# Designing a minibinder against a Klebsiella pneumoniae glycosyltransferase

The target is a glycosyltransferase from Klebsiella pneumoniae.

Target sequence: MKNEIIILTRSLPMHNIGGMEVVCWDLCCALANKGYQITVLTTVLPEGARYDNIHGHLKVVPISNTIAGKYNKAWWVGTAEYLRSNMGKNIHAVISISAAGFSCLKYKNNFKNTKFIRQAHGTSYYEFF

Starting binder: MEEKISKMTKEEFEEFNKSLVERALAAGASVDTLMRVMDQIEEYERIFRRVHGTNDTFTLTFN

This is the structural model for those sequences.
């Protein structure tokens, strides 16, 4: 059975901000290629942004009224509302890239069969140089 | 704190950081408070990577 995974990140390569967004995108694509249904919550995208949806296994959902690449009030409210609106769905995991999913952690007890995961990749090591 | 982190294994370090988040959640922390906790954890992660010479991914799992 395919399971849904919700991934939260403040930026993706299609934001065109630069930095280490590729690591998150590679994770999303890898999970989609394994057959998971991947929903990526992110900040507002530039007009005309496009991406490979991995034969419908990968969906990017920009959160309204956010600022590209930044956490603002609309980000915290909108991501929490998204998670609440998906109560009752078969969600395998909610993955927070760095702090992106922290408003969602307050609801972890409402999702009994869902793992809440925070990942911090070592991309900051490259920024050292 | 740097000396303490230098003596932790990765597993001990991740458990230490998870406990910070769990305590904040148990106290009914606001999103603003959770963000401050995360800022502190990110600083500790920079320290861990530096003192251990590693580029490891850190993972915290809650269920």
């Amino acid at each position: 059975m395919k399971n849904e995974i919700i991934i939260l990140t403040r930026s993706l390569p299609m934001h065109n901000i630069g930095g280490m967004e590729v690591v998150c995108w590679d994770l999303c694509c890898a999970l989609a290629n394994k057959g998971y249904q991947i929903t990526v919550l992110t900040t507002v995208l530039p007009e005309g942004a496009r991406y490979d949806n991995i034969h419908g296994h990968l969906k990017v959902v920009p959160i309204s009224n956010t600022i590209a690449g930044k956490y603002n009030k609309a980000w915290w409210v909108g991501t929490a509302e998204y998670l609440r609106s998906n109560m009752g769905k078969n969600i395998h995991a909610v993955i927070s890239i760095s702090a992106a999913g922290f408003s969602c952690l307050k609801y972890k007890n409402n999702f009994k069969n869902t793992k809440f995961i925070r990942q911090a990749h070592g991309t900051s090591y490259y920024e050292f140089f | 704190m740097e000396e303490k982190i230098s003596k932790m294994t990765k597993e001990e370090f991740e458990e230490f950081n998870k406990s910070l988040v769990e305590r904040a959640l148990a106290a009914g922390a606001s999103v603003d408070t959770l963000m401050r906790v995360m800022d502190q954890i990110e600083e500790y992660e920079r320290i861990f990577r530096r003192v251990h010479g590693t580029n490891d991914t850190f993972t915290l799992t809650f269920n």

All structures and outcomes here are computed predictions, and none is a laboratory measurement.

## Round 1: F62I

Q: F62, on the binder's strand, rests against target L105, K108 and F116 and shares a backbone hydrogen bond with F116. Say we introduce F62I. Gain, loss or no real change in predicted binding?

A: A large predicted loss, so the starting design remains the incumbent, the best so far. I62 keeps the backbone bond but packs only against target K108. In this setting, the smaller side chain probably leaves a hydrophobic patch poorly covered.

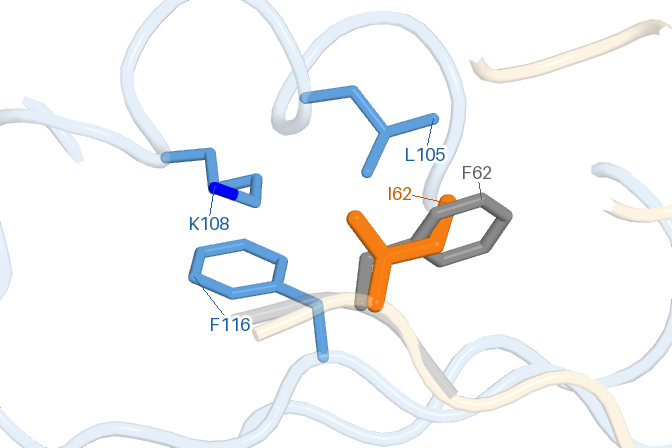
F62I beside target L105, K108 and F116, with the old side chain gray, the new one orange and target residues blue. Dashes in these pictures mark polar contacts in a single prediction; the discussion ignores those that don't recur across predictions.

## Round 2: L25M/I41S

Q: L25, in the binder's second helix, contacts target L105, while I41, in its third, grazes target R118. Could L25M/I41S boost predicted affinity?

A: No, predicted binding drops sharply, and the incumbent stays. The variant has no reliable placement on the target. Either substitution might disturb the packing of the helices, but their effects cannot be separated.

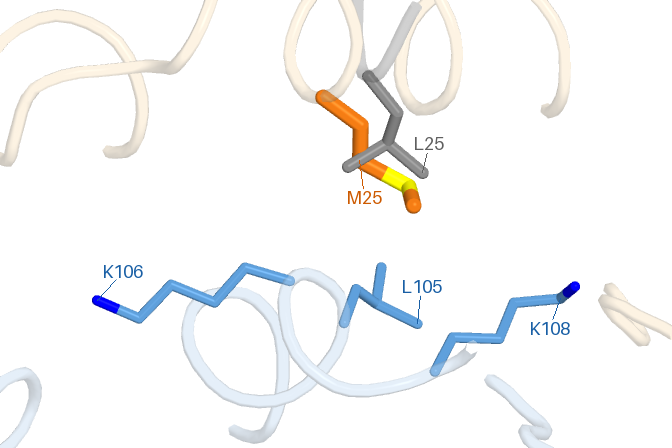
L25M with target L105, K106 and K108.

## Round 3: L60F

Q: L60, on the binder's strand, lies against target R118 and pairs with its backbone. Would L60F strengthen the modelled grip?

A: Yes, predicted binding strengthens, and L60F joins the incumbent. F60 keeps both interactions. Binder V21, N55 and T61 gain contacts with target F102, T123 and I117, respectively, while binder A29 loses its hydrogen bond to target K106. The flat ring may suit the face of arginine's charged group and help seat the strand.

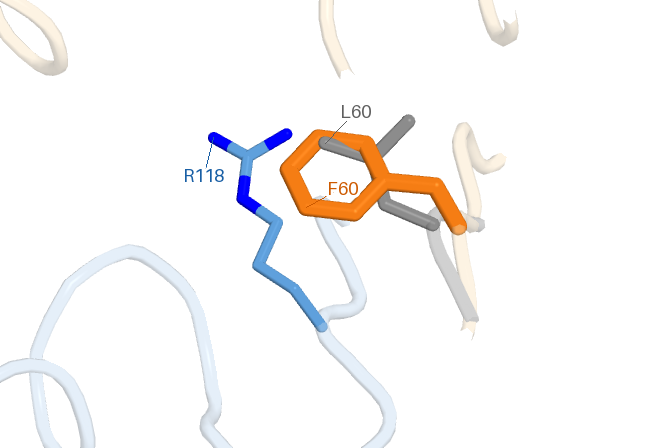
L60F next to target R118.

## Round 4: I41Y/F58L

Q: Binder I41 only brushes target R118, and F58, on the binder's strand, pairs with the backbone of target A120. With I41Y/F58L, is predicted binding tightened or loosened?

A: Greatly loosened, by the look of the prediction, so neither is kept. No dependable bound structure emerges. Tyrosine might crowd the helix, or leucine might support the strand less well, but there are no contacts to test either idea.

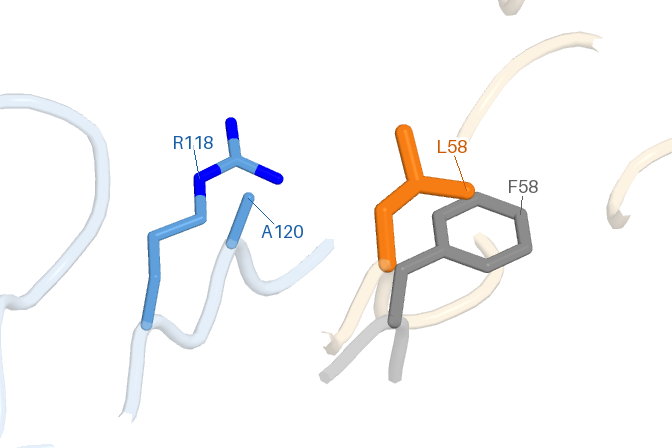
F58L with target R118 and A120.

## Round 5: F62T

Q: Binder F62 covers target L105, K108 and F116. Say we put in F62T. Is a gain, a loss or no real change expected?

A: A large loss is expected, and F62 stays. T62 retains the backbone pairing and adds a hydrogen bond to the backbone of target F116, but it packs only against K108. The extra polar bond apparently cannot replace the hydrophobic contact.

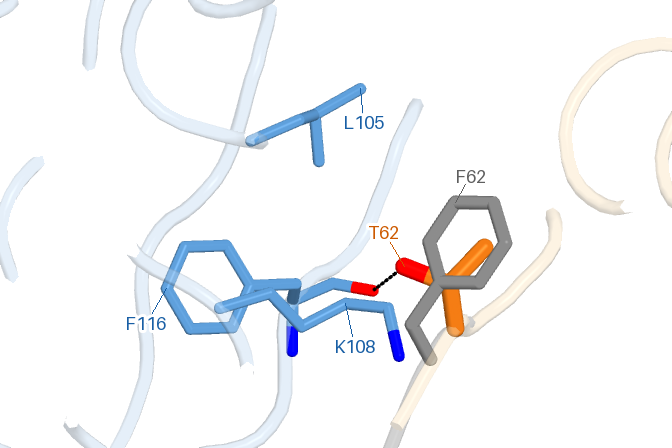
F62T beside target L105, K108 and F116.

## Round 6: E45L

Q: E45, in the binder's third helix, forms a salt bridge with target R118. Could E45L raise the computed affinity?

A: No, computed binding falls steeply, and E45 is retained. The binder no longer settles into a credible position. Leucine has no charge to offer the arginine, which suggests that the salt bridge helps anchor this helix.

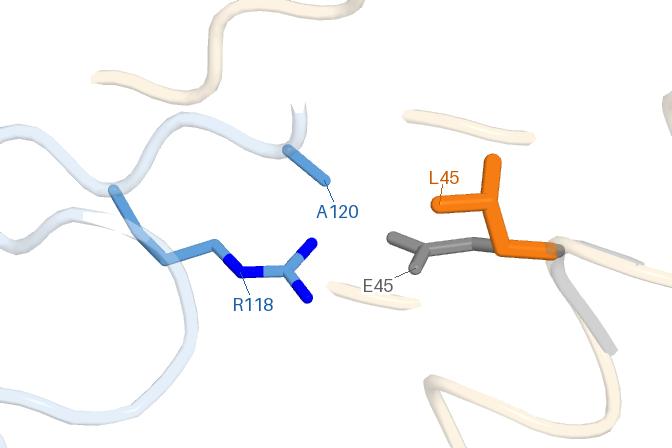
E45L laid onto the earlier design's pose, with target R118 and A120.

## Round 7: M38F

Q: M38, in the binder's third helix, nestles against target A99, F102 and R118. Would M38F give a firmer predicted hold?

A: No, the predicted hold is much weaker, and the incumbent stands. F38 touches target Y71, A99 and F102 but no longer R118. Binder M35 also loses target A99, and binder N55 loses target T123. The rigid ring probably fits this spot poorly, giving up the arginine and displacing a neighbor.

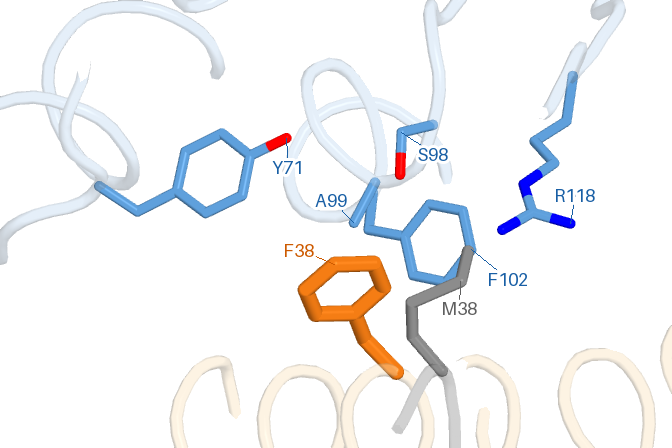
M38F among target Y71, S98, A99, F102 and R118.

## Round 8: T59V/F60N

Q: On the binder's strand, T59 lightly touches target I117, R118 and Q119, and F60 lies against R118. Does T59V/F60N tighten or loosen modelled binding?

A: Modelled binding loosens greatly, and the pair is dropped. V59 makes the same faint contacts, while N60 keeps its contacts with target R118 and adds a hydrogen bond. However, binder V21, R49 and N55 lose their links to target F102, A120 and T123, respectively. Removing the ring is a plausible cause, though valine may contribute.

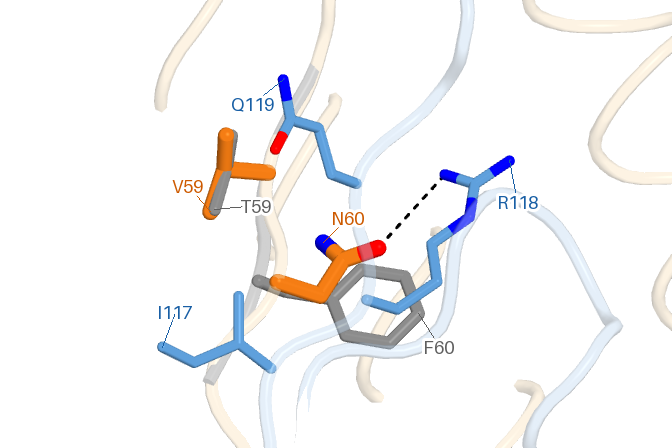
T59V/F60N with target I117, R118 and Q119.

## Round 9: R49N/N55H

Q: R49, in the binder's third helix, hydrogen-bonds to the backbone of target A120. N55, in the following loop, touches target G122 and T123. Say we make R49N/N55H. Gain, loss or little change in predicted binding?

A: A predicted loss, leaving the incumbent in place. Neither new residue holds a steady contact, and binder V21 and T57 stop packing against target F102 and H121, respectively. Asparagine may lack arginine's reach, and histidine may fit the loop poorly, but neither is tested alone.

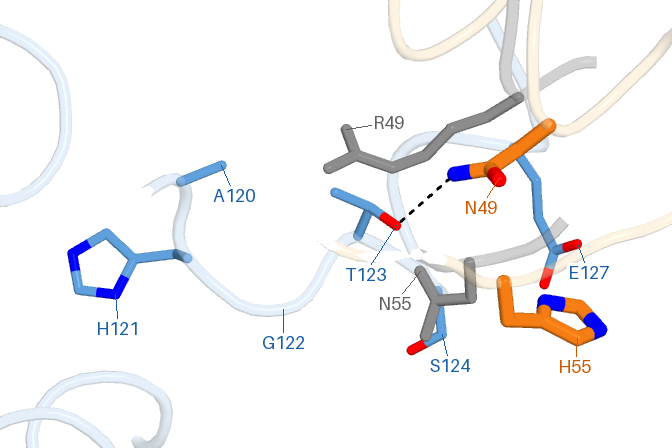
R49N/N55H near target A120, H121, G122 and T123.

## Round 10: T33D/F62I

Q: T33, in the binder's third helix, has no lasting target contact, while binder F62 meets target L105, K108 and F116. Could T33D/F62I boost predicted affinity?

A: Yes, predicted binding improves, and both join L60F in the incumbent. D33 makes no steady contact either. I62 keeps the backbone bond to target F116 and touches both L105 and K108. Binder T57 and F58 gain packing against target Q119 and A120, while binder V21 and T61 lose contacts.

F62I alone fares badly in round 1, where it misses target L105, so context seems to matter. L60F or T33D may help isoleucine fit, or T33D may bring a benefit of its own. The contacts do not settle which.

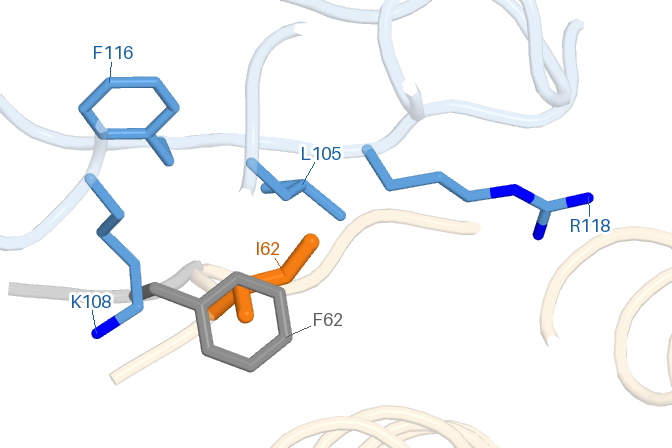
F62I with target L105, K108, F116 and R118.

## Round 11: F60W

Q: Binder F60 rests on target R118 and bonds to its backbone. Would F60W strengthen the computed grip?

A: No, the computed grip is far weaker, so F60 stays. W60 preserves both interactions, binder T57 gains a hydrogen bond to target H121, and binder I62 gains packing against target F116. These contacts do not explain the drop, though tryptophan may simply be too bulky.

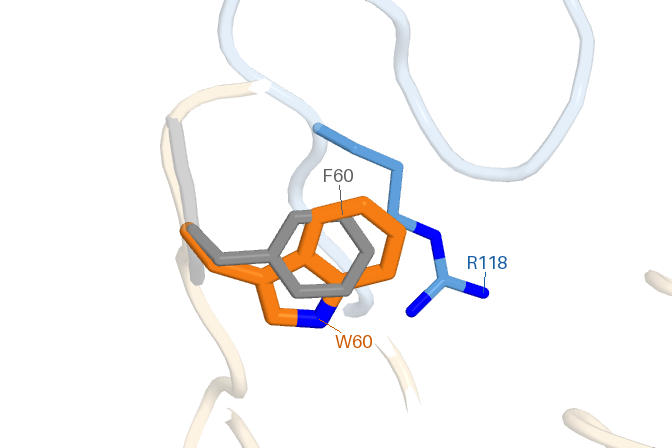
F60W next to target R118.

## Round 12: E45M

Q: Binder E45 pairs its negative charge with target R118. With E45M, is binding expected to tighten or loosen?

A: It is expected to loosen greatly, and the incumbent is unchanged. No trustworthy arrangement of the complex appears. Methionine is long and flexible but neutral, so reach without charge seems insufficient.

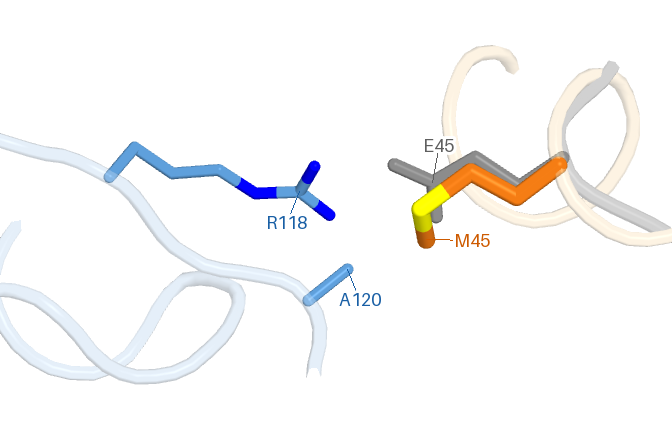
E45M overlaid on the earlier design's pose, with target R118 and A120.

## Round 13: E45W/F60Y

Q: Binder E45 and F60 both engage target R118, one through charge and the other through packing and backbone pairing. Say we build E45W/F60Y. Does the prediction show gain, loss or no real change?

A: A large predicted loss, and neither is carried forward. The binder's position becomes uncertain. Losing the salt bridge could account for this, as with E45L and E45M, so the round says little about tyrosine itself.

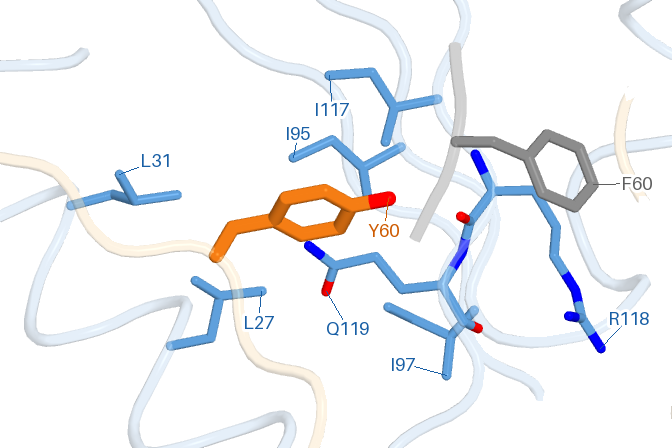
F60Y laid onto the earlier design's pose, with target residues including I117, R118 and Q119.

## Round 14: E45D/T59I

Q: Binder E45 bridges to target R118, and binder T59 skims target I117, R118 and Q119. Could E45D/T59I improve modelled affinity?

A: No, modelled affinity is much lower, and the incumbent holds. D45 keeps the salt bridge, and I59 packs against target Q119. Binder V21 regains target F102, but binder L25, V31 and L34 lose target L105, W76 and F102, respectively. The shorter acid may pull the helices out of position, although T59I could also be responsible.

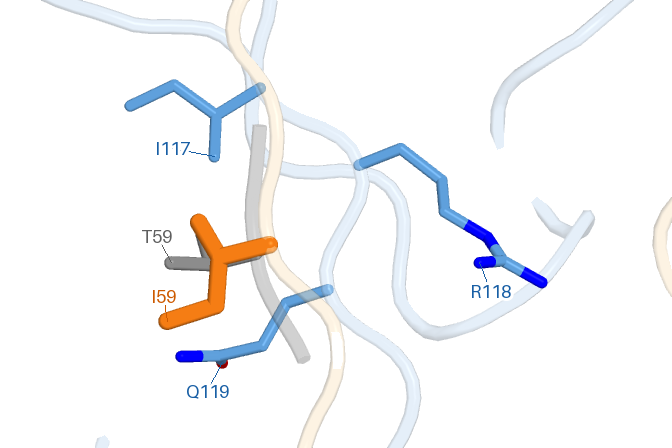
T59I with target I117, R118 and Q119.

## Round 15: G53E/I62V

Q: G53, in a binder loop, makes no stable target contact, while binder I62 touches target L105 and K108. Would G53E/I62V strengthen the predicted grip?

A: No, the predicted grip weakens sharply, and both are discarded. E53 finds no steady partner, and V62 keeps isoleucine's contacts. Elsewhere, binder R49 loses its hydrogen bond to target A120, and binder T57 and F58 lose packing against target H121 and A120. The loop may need glycine's flexibility, but an effect of the smaller valine cannot be excluded.

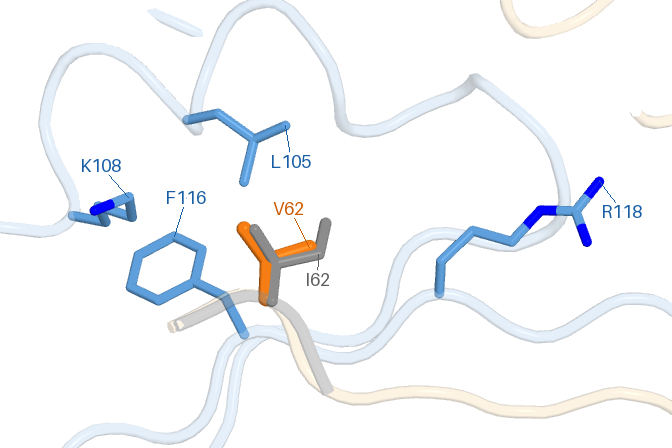
I62V beside target L105, K108, F116 and R118.

## Round 16: E45R

Q: Binder E45 offers its carboxylate to target R118. With E45R, is computed binding tighter or looser?

A: Far looser, as computed, so E45 remains. The variant has no convincing bound position. Reversing the charge probably turns attraction to the target's arginine into repulsion.

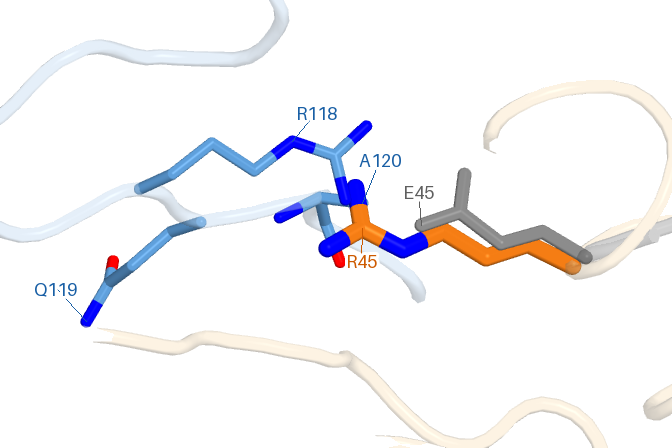
E45R placed on the earlier design's pose, with target R118, Q119 and A120.

## Round 17: M38E

Q: Binder M38 sits against target A99, F102 and R118. Say we introduce M38E. Gain, loss or no real change in predicted binding?

A: A predicted gain, and M38E enters the incumbent. E38 packs against target S98, A99 and F102 and forms a salt bridge with R118. Binder E42 loses its hydrogen bond to target S98, and binder N55 and T57 give up some packing. Glutamate probably preserves much of methionine's fit while adding a complementary charge, outweighing those losses.

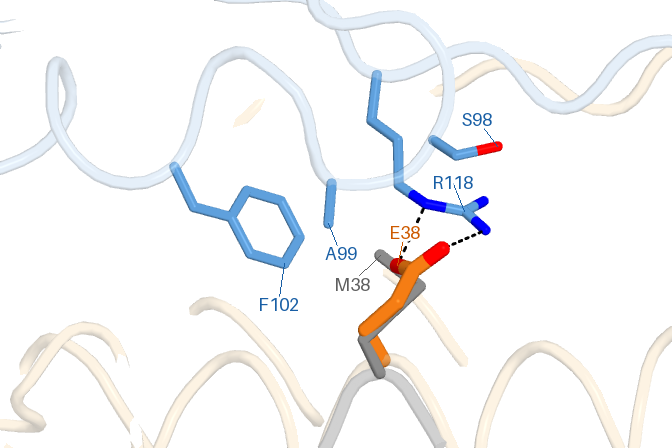
M38E among target S98, A99, F102 and R118.

## Round 18: E38P

Q: Binder E38 contacts target S98, A99 and F102 and pairs with the charge of R118. Could E38P boost the expected affinity?

A: No, expected binding is far weaker, and E38 stays. The binder cannot be placed with any certainty. Proline removes the charge and lacks the backbone hydrogen a helix needs, so it probably distorts the helix as well.

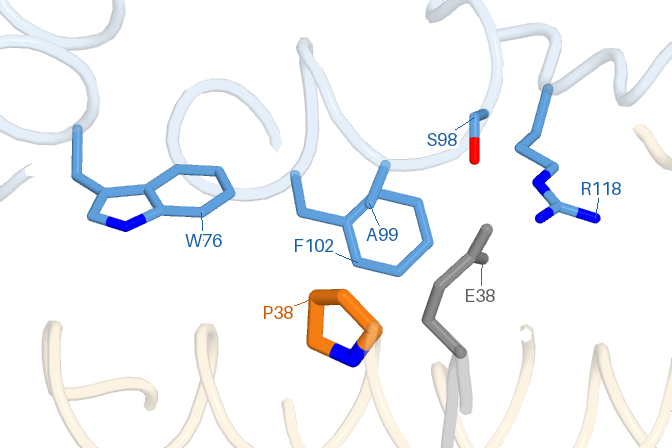
E38P with target W76, S98, A99, F102 and R118.

## The final design: T33D/M38E/L60F/F62I

The best design overall is the incumbent from round 17. It is predicted to bind far better than the start, and its interface is modelled with confidence.

Final binder: MEEKISKMTKEEFEEFNKSLVERALAAGASVDDLMRVEDQIEEYERIFRRVHGTNDTFTFTIN

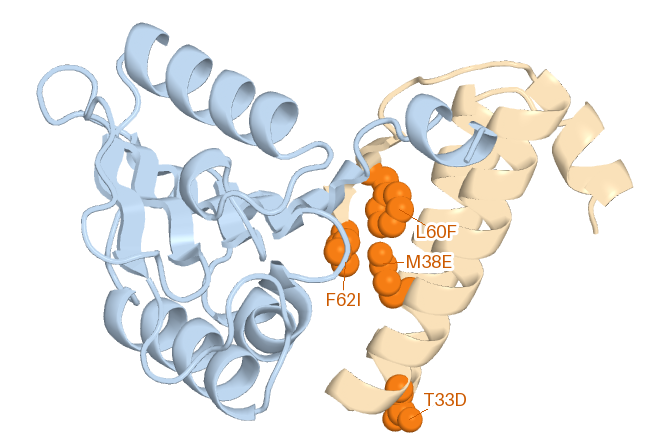
The whole final complex, with the target pale blue, the binder pale orange and side chains that differ from the start as orange spheres.

## What this target wants from a binder

The predictions favor a binder built around target R118, with glutamates at binder positions 38 and 45 forming salt bridges and phenylalanine at 60 packing against it. They also favor an aligned strand, in which binder residues 58, 60 and 62 pair with the backbones of target A120, R118 and F116. Position 62 is best served by a hydrophobic side chain that reaches target L105, though whether isoleucine suffices depends on the rest of the design.

Around this center, hydrophobic binder residues L25, V31, L34 and M35 cover target Y71, W76, A99, F102 and L105. The binder's long R49 and polar N55 hydrogen-bond to the target backbone between A120 and T123.

The predictions argue against neutral or positive residues at binder position 45, phenylalanine or proline at 38, tryptophan at 60 and threonine at 62. Substitutions at 25, 41, 49, 53, 55, 58 and 59, along with E45D, F60N, F60Y and I62V, appear only in losing pairs, so they warrant caution without being individually ruled out.